Reading a charged and greasy patch on RaiA

How should an antibody grip a surface where acids, bases and greasy side chains sit almost shoulder to shoulder? That is the problem on this face of RaiA, a ribosome-associated translation inhibitor from candidate division TA06 bacterium. A side chain that reaches for an acid here may also come close to a lysine, and the hydrophobic spots between them are small. The binder is an antibody Fv, with a heavy chain (HC) and a light chain (LC). All structures and outcomes below are computed estimates; nothing has been measured in the laboratory.

Target, RaiA: MKNKLELTARHFDLTDNIRDFVEKKLTKFDKHNKYIINMRMVLEQENNRNHVELTIKTRDTIFSSKDEGYDLYISIDNVVDKMHSQLFKHRELFETRRKSS

Starting Fv, heavy then light: VH: QVQLVQSGSEVKKPGASVKVSCKASGYTFKKYGISWVRQAPGQGLEWMGWIHPRLGITKYGNNLQGRVTVTTDTSTATAYMEVRSLTSDDTAVYYCARADMSSDDYGFDVWGQGTLVTVSS VL: DVVMTQSPLSLPVTLGQPASISCRSSQSLLLRDGSNQLNWFQQRPGQSPRRLIYKASNRDSGVPDRFSGSGSGTTFTLKISRVEAEDVGIYYCMQPFDYEVTFGQGTKVEIK

Residues are numbered sequentially along each chain. In the starting model, HC CDR-H2 covers the target's helices: Trp50, His52, Leu55 and Ile57 pack on Ile74, while Arg54 forms salt bridges with Asp77 and Asp81. In CDR-H3, HC Asp104 pairs with the target's Lys82. On the light chain, Arg32 pairs with Glu44 and Glu46. Each design below is compared with the baseline, the best design up to that point.

1. The first mutation is HC Phe108Ile, near the end of CDR-H3. It comes out ahead in the prediction and becomes the baseline. Neither side chain has a steady contact with the target, so any benefit is indirect. Nearby, HC Trp50 gains packing on the target's Tyr70, and the backbone of HC Met101 gains a hydrogen bond to Asn78. A smaller, non-aromatic side chain may let the loop settle better, though the contacts alone don't prove it.

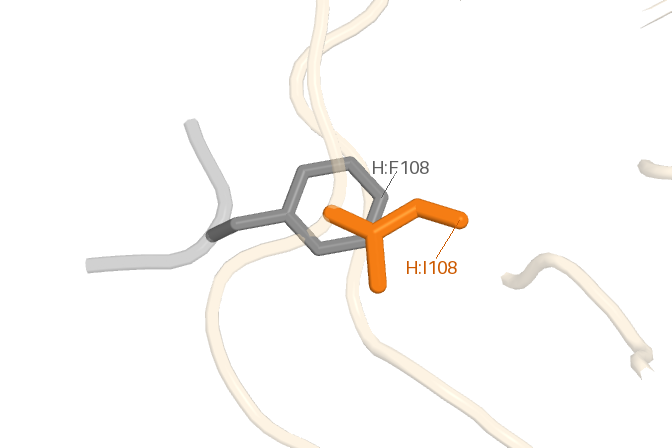
Close-up of HC Phe108Ile, with the old side chain in gray and the new one in orange; target residues are drawn in blue in these views, but none is close enough to appear here. The close-ups each come from a single predicted structure, whose polar contacts are dashed; the text counts only contacts that most of the models share.

2. HC Arg54Lys changes a CDR-H2 residue facing the target's acidic helix. This design underperforms the baseline in silico and is set aside. Arginine packs on Asp77 and Asp81, forms salt bridges with both and hydrogen-bonds to Asn78. Lysine keeps the two salt bridges but loses the hydrogen bond and the packing on Asp81, and it lies close to the target's Lys25 and Lys28. A likely reason is that lysine, with fewer hydrogen-bonding groups, replaces only part of what arginine offers.

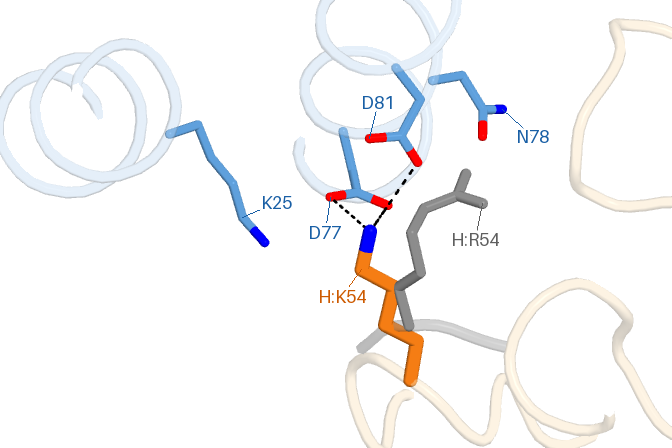
Close-up of HC Arg54Lys with the target's Lys25, Asp77, Asn78 and Asp81.

3. Two mutations arrive together: HC Met101Phe in CDR-H3 and LC Ser35Asn in CDR-L1. The pair falls far behind in the prediction, and the baseline stays. HC residue 101 keeps its backbone hydrogen bond to Asn78, and LC residue 35 has no steady target contact before or after. What disappears is HC Arg54's packing on Asp77 and its hydrogen bond to Asn78. The model doesn't show which mutation is responsible.

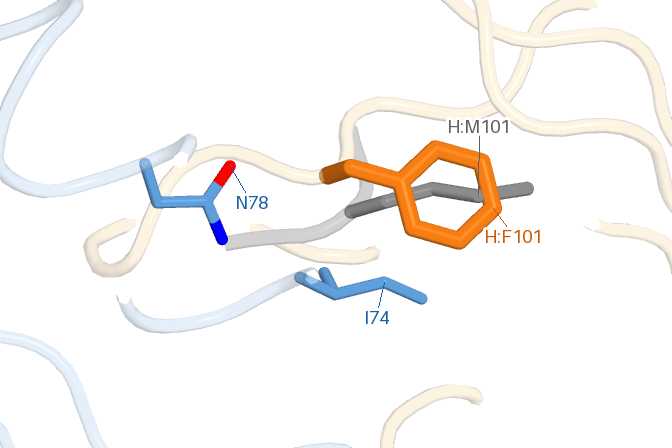
Close-up of HC Met101Phe, from the design that also carries LC Ser35Asn, with the target's Ile74 and Asn78.

4. HC Met101Phe returns, now with LC Glu100Pro in CDR-L3. The combination outperforms the baseline in silico, and both mutations are carried forward. This time Phe101 packs on the target's Ile74 while its backbone still hydrogen-bonds to Asn78. HC Lys59 also gains a salt bridge with Asp71, although HC Lys31 loses its own with Asp81. Aromatic contact with a greasy isoleucine plausibly helps, but LC residue 100 has no steady target contact, and the two contributions can't be separated.

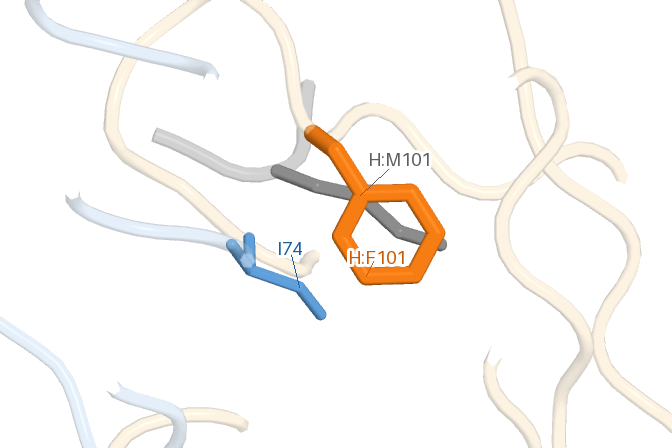
Close-up of HC Met101Phe, from the design that also carries LC Glu100Pro, with the target's Ile74.

5. The next pair is HC Lys59Tyr in CDR-H2 and LC Arg32Asn in CDR-L1. Together they are expected to hurt binding, so neither is kept. HC Tyr59 gives up the salt bridge with Asp71 but gains a hydrogen bond to it, plus packing on Tyr70. LC Asn32 keeps hydrogen bonds to His51 and, through its backbone, Glu68, yet loses the salt bridges with Glu44 and Glu46. Swapping two positive side chains for neutral ones beside acids may explain the drop, with the share of each unknown.

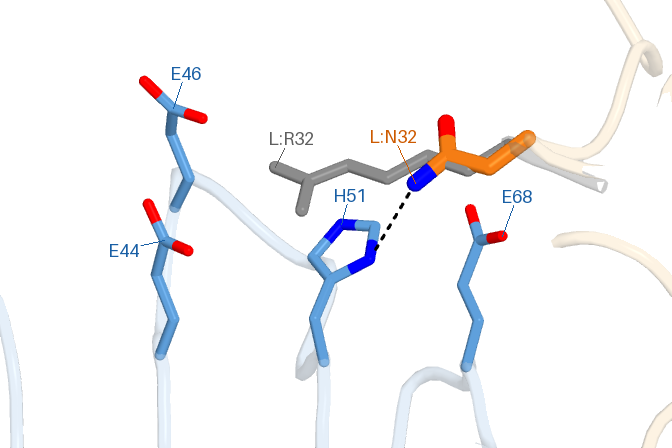
Close-up of LC Arg32Asn, from the design that also carries HC Lys59Tyr, with the target's Glu44, Glu46, His51 and Glu68.

6. HC Ile57Arg in CDR-H2 is paired with LC Leu31Tyr in CDR-L1. The prediction calls this design level with the baseline, which remains in place. HC Ile57 makes only slight contact with Asp71, Tyr73 and Ile74; Arg57 packs on Asp71 and Tyr73 and forms a salt bridge with Asp71. LC Tyr31 keeps its packing on Glu68 and adds a hydrogen bond to Arg49. Meanwhile HC Lys59 loses its salt bridge with Asp71, so one positive charge may simply be taking over from another.

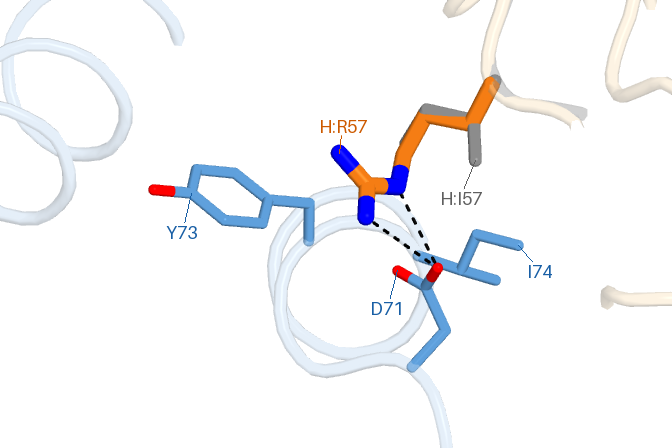
Close-up of HC Ile57Arg, from the design that also carries LC Leu31Tyr, with the target's Asp71, Tyr73 and Ile74.

7. HC His52Tyr sits in CDR-H2, over the target's Ile74. It is expected to help, and Tyr52 joins the baseline. Histidine and tyrosine both pack on Ile74, so the list of direct contacts hardly changes. Tyrosine's larger aromatic ring may cover that hydrophobic spot better. HC Arg54 also regains packing on Asp77, despite lying close to Lys28.

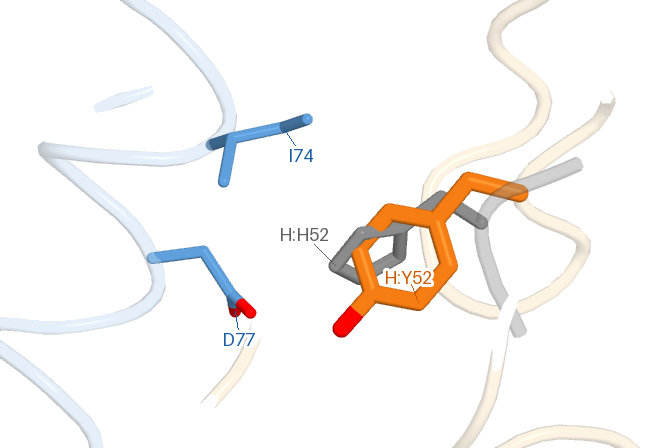
Close-up of HC His52Tyr with the target's Ile74 and Asp77.

8. LC Val101Pro puts a second proline beside Pro100 in CDR-L3. In silico it makes no real difference, and valine stays. Either residue only grazes the target's Tyr70. HC Arg54 loses its packing on Asp77, a change that evidently carries little predicted cost here.

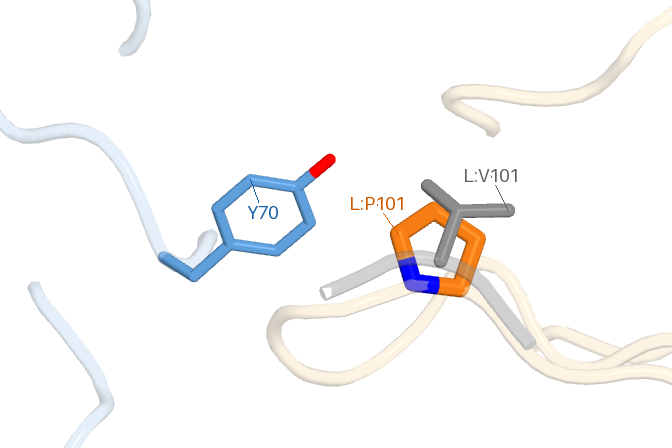
Close-up of LC Val101Pro with the target's Tyr70.

9. HC Ala99Val adds a little bulk at the start of CDR-H3. The predicted result is about even, so the baseline is unchanged. Neither side chain steadily touches the target, and no other contact shifts, which fits the flat outcome.

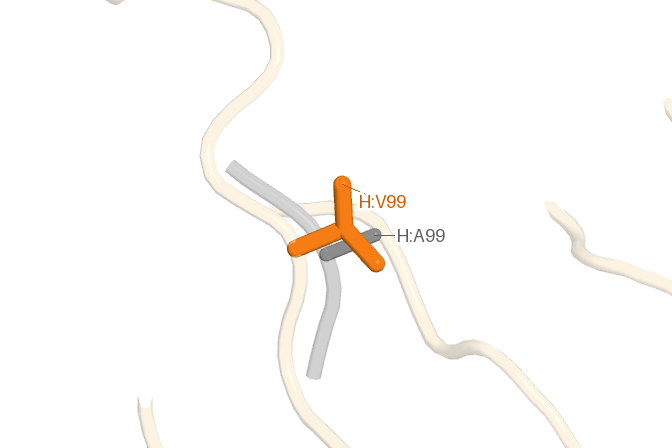
Close-up of HC Ala99Val, with no target residue close enough to be drawn.

10. HC Asp109Ala removes a negative charge near the end of CDR-H3. The design comes out far behind in the prediction and is dropped. Asp109 has no steady target contact, but its loss coincides with changes elsewhere: HC Lys59 no longer packs on Asp71 or pairs with it, even as HC Tyr52 gains a hydrogen bond to Asp77. Asp109 may help support the binding loops from within the antibody, an inference the target contacts can't confirm.

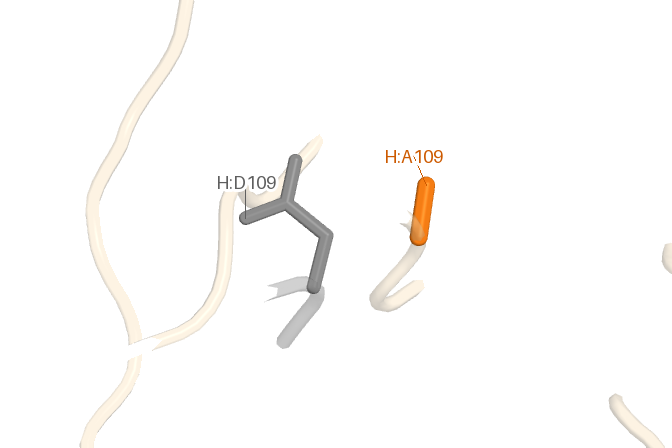
Close-up of HC Asp109Ala as a single mutation, with no target residue close enough to be drawn.

11. LC Gln37Ala trims a polar side chain in CDR-L1. It ties with the baseline in the prediction, and glutamine is retained. Gln37 makes only marginal contact with the target's Arg49, and alanine makes none. HC Asp104 loses its salt bridge with Lys82 and ends up against Glu68, another acid, yet the predicted outcome hardly moves.

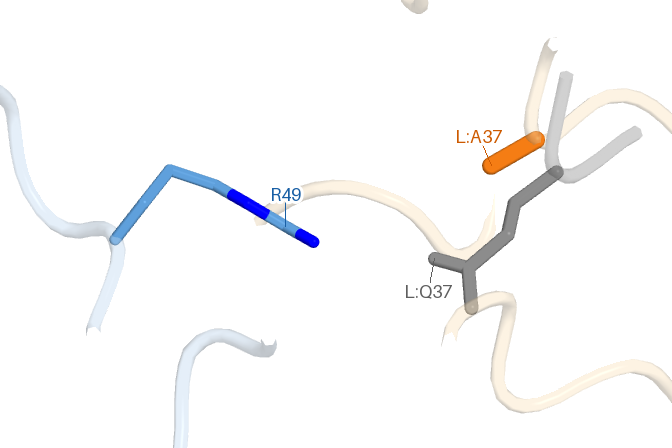
Close-up of LC Gln37Ala with the target's Arg49.

12. LC Ser35Asn now appears alone in CDR-L1. Its predicted performance matches the baseline, which stays as it is. Both residues are polar and neither has a steady target contact. On this background asparagine looks harmless, so it doesn't readily account for the large loss seen when it was paired with HC Met101Phe on an earlier one.

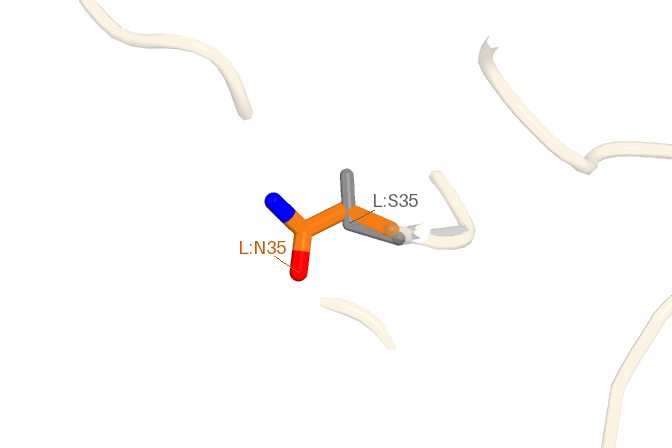
Close-up of LC Ser35Asn as a single mutation, with no target residue close enough to be drawn.

13. HC Asp109Ala comes back, joined by LC Ser35Asn. Again the design badly underperforms in silico, and neither mutation is adopted. HC Lys59 once more loses its packing and salt bridge with Asp71. Since asparagine alone was neutral on this same baseline, the loss of Asp109 is the likelier cause.

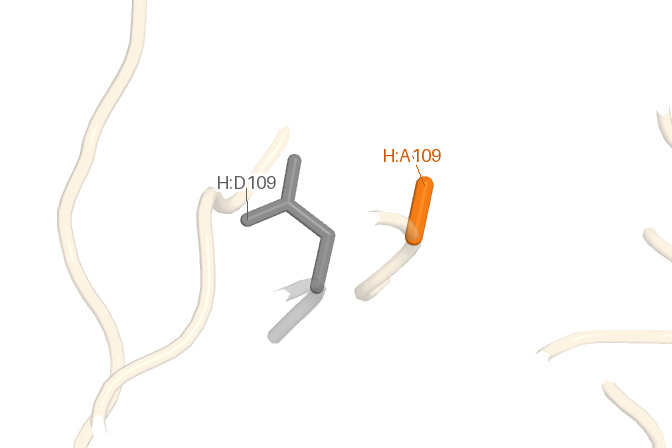
Close-up of HC Asp109Ala, from the design that also carries LC Ser35Asn, with no target residue close enough to be drawn.

14. HC Ser102Arg places a long positive side chain in CDR-H3. The prediction barely separates it from the baseline, so serine remains. Serine lightly touches Asn78; arginine lightly touches Asn78 and Asp81 but forms no salt bridge. Being near an acid doesn't guarantee a useful charge pair.

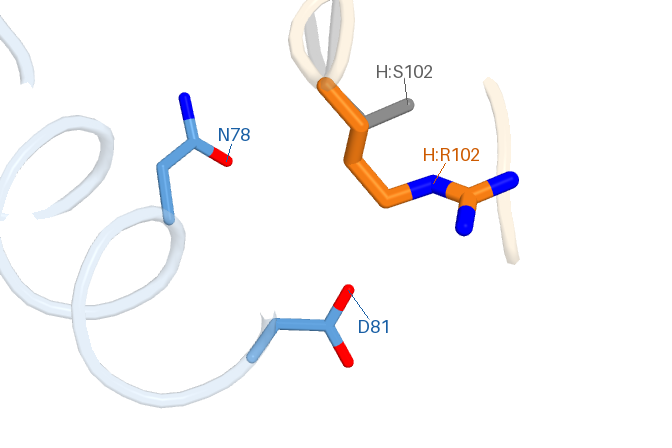
Close-up of HC Ser102Arg with the target's Asn78 and Asp81.

15. HC Ile108Phe reverses the first mutation, in the current background. It is expected to hurt badly, and isoleucine stays. Residue 108 still has no steady target contact, but HC Tyr106 loses its packing on Ile74. The bulkier ring may disturb the loop that presents Tyr106.

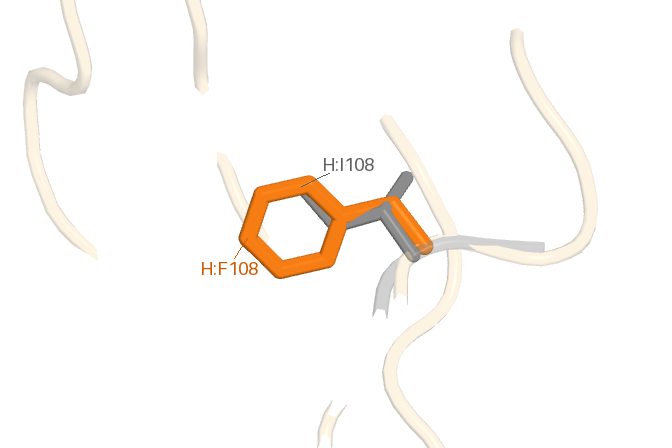
Close-up of HC Ile108Phe, with no target residue close enough to be drawn.

16. HC Leu55Phe enlarges a hydrophobic side chain in CDR-H2. It comes out behind in the prediction, and leucine is kept. Both residues pack on the target's Phe21, Ile74 and Asp77, so the contact list doesn't explain the drop. The larger, more rigid ring may simply fit less comfortably.

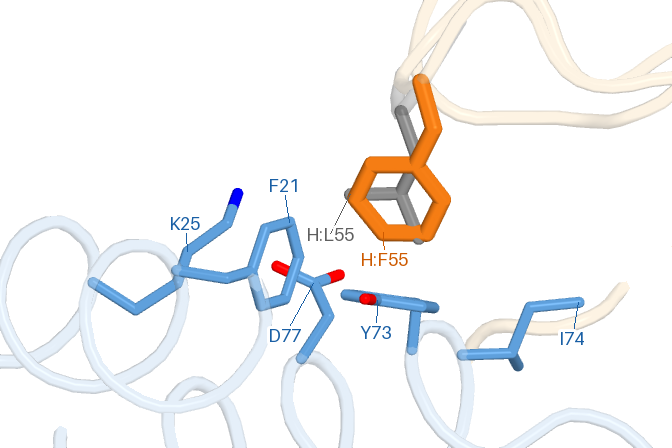
Close-up of HC Leu55Phe with the target's Phe21, Lys25, Tyr73, Ile74 and Asp77.

The best design overall is therefore the one reached with HC His52Tyr. It carries HC His52Tyr, HC Met101Phe, HC Phe108Ile and LC Glu100Pro, and is predicted to be far better than the start.

Final Fv, heavy then light: VH: QVQLVQSGSEVKKPGASVKVSCKASGYTFKKYGISWVRQAPGQGLEWMGWIYPRLGITKYGNNLQGRVTVTTDTSTATAYMEVRSLTSDDTAVYYCARADFSSDDYGIDVWGQGTLVTVSS VL: DVVMTQSPLSLPVTLGQPASISCRSSQSLLLRDGSNQLNWFQQRPGQSPRRLIYKASNRDSGVPDRFSGSGSGTTFTLKISRVEAEDVGIYYCMQPFDYPVTFGQGTKVEIK

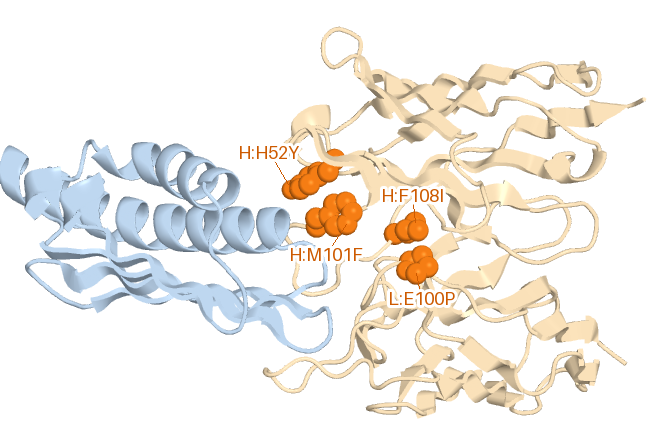
The whole final complex, with the target in pale blue, the binder in pale orange, and the side chains that differ from the start shown as orange spheres.

What does this target want from a binder? The predictions favor a hydrophobic centre around the target's Ile74, covered by HC Trp50, Tyr52, Leu55, Phe101 and Tyr106. Aromatic rings suit much of it, but not every position: residue 55 favors leucine over phenylalanine. Phe101 did well only alongside LC Pro100, so its own value remains uncertain.

Around that centre, positive side chains suit the acids. HC Arg54 faces Asp77 and Asp81, and lysine is a weaker substitute in the prediction. HC Lys59 pairs with Asp71 and LC Arg32 with Glu44 and Glu46; neutralizing both together is unfavorable, though neither was tested alone. Extra positive charge nearby, at HC 57 or 102, brings no clear gain.

Finally, look after the residues that never touch the target. The predictions favor isoleucine at HC 108 and aspartate at HC 109, and changing either one back or away carries a large predicted cost. Avoid judging a position by its contacts alone: some lost contacts cost little here, while some of the largest predicted losses begin at residues the target never meets.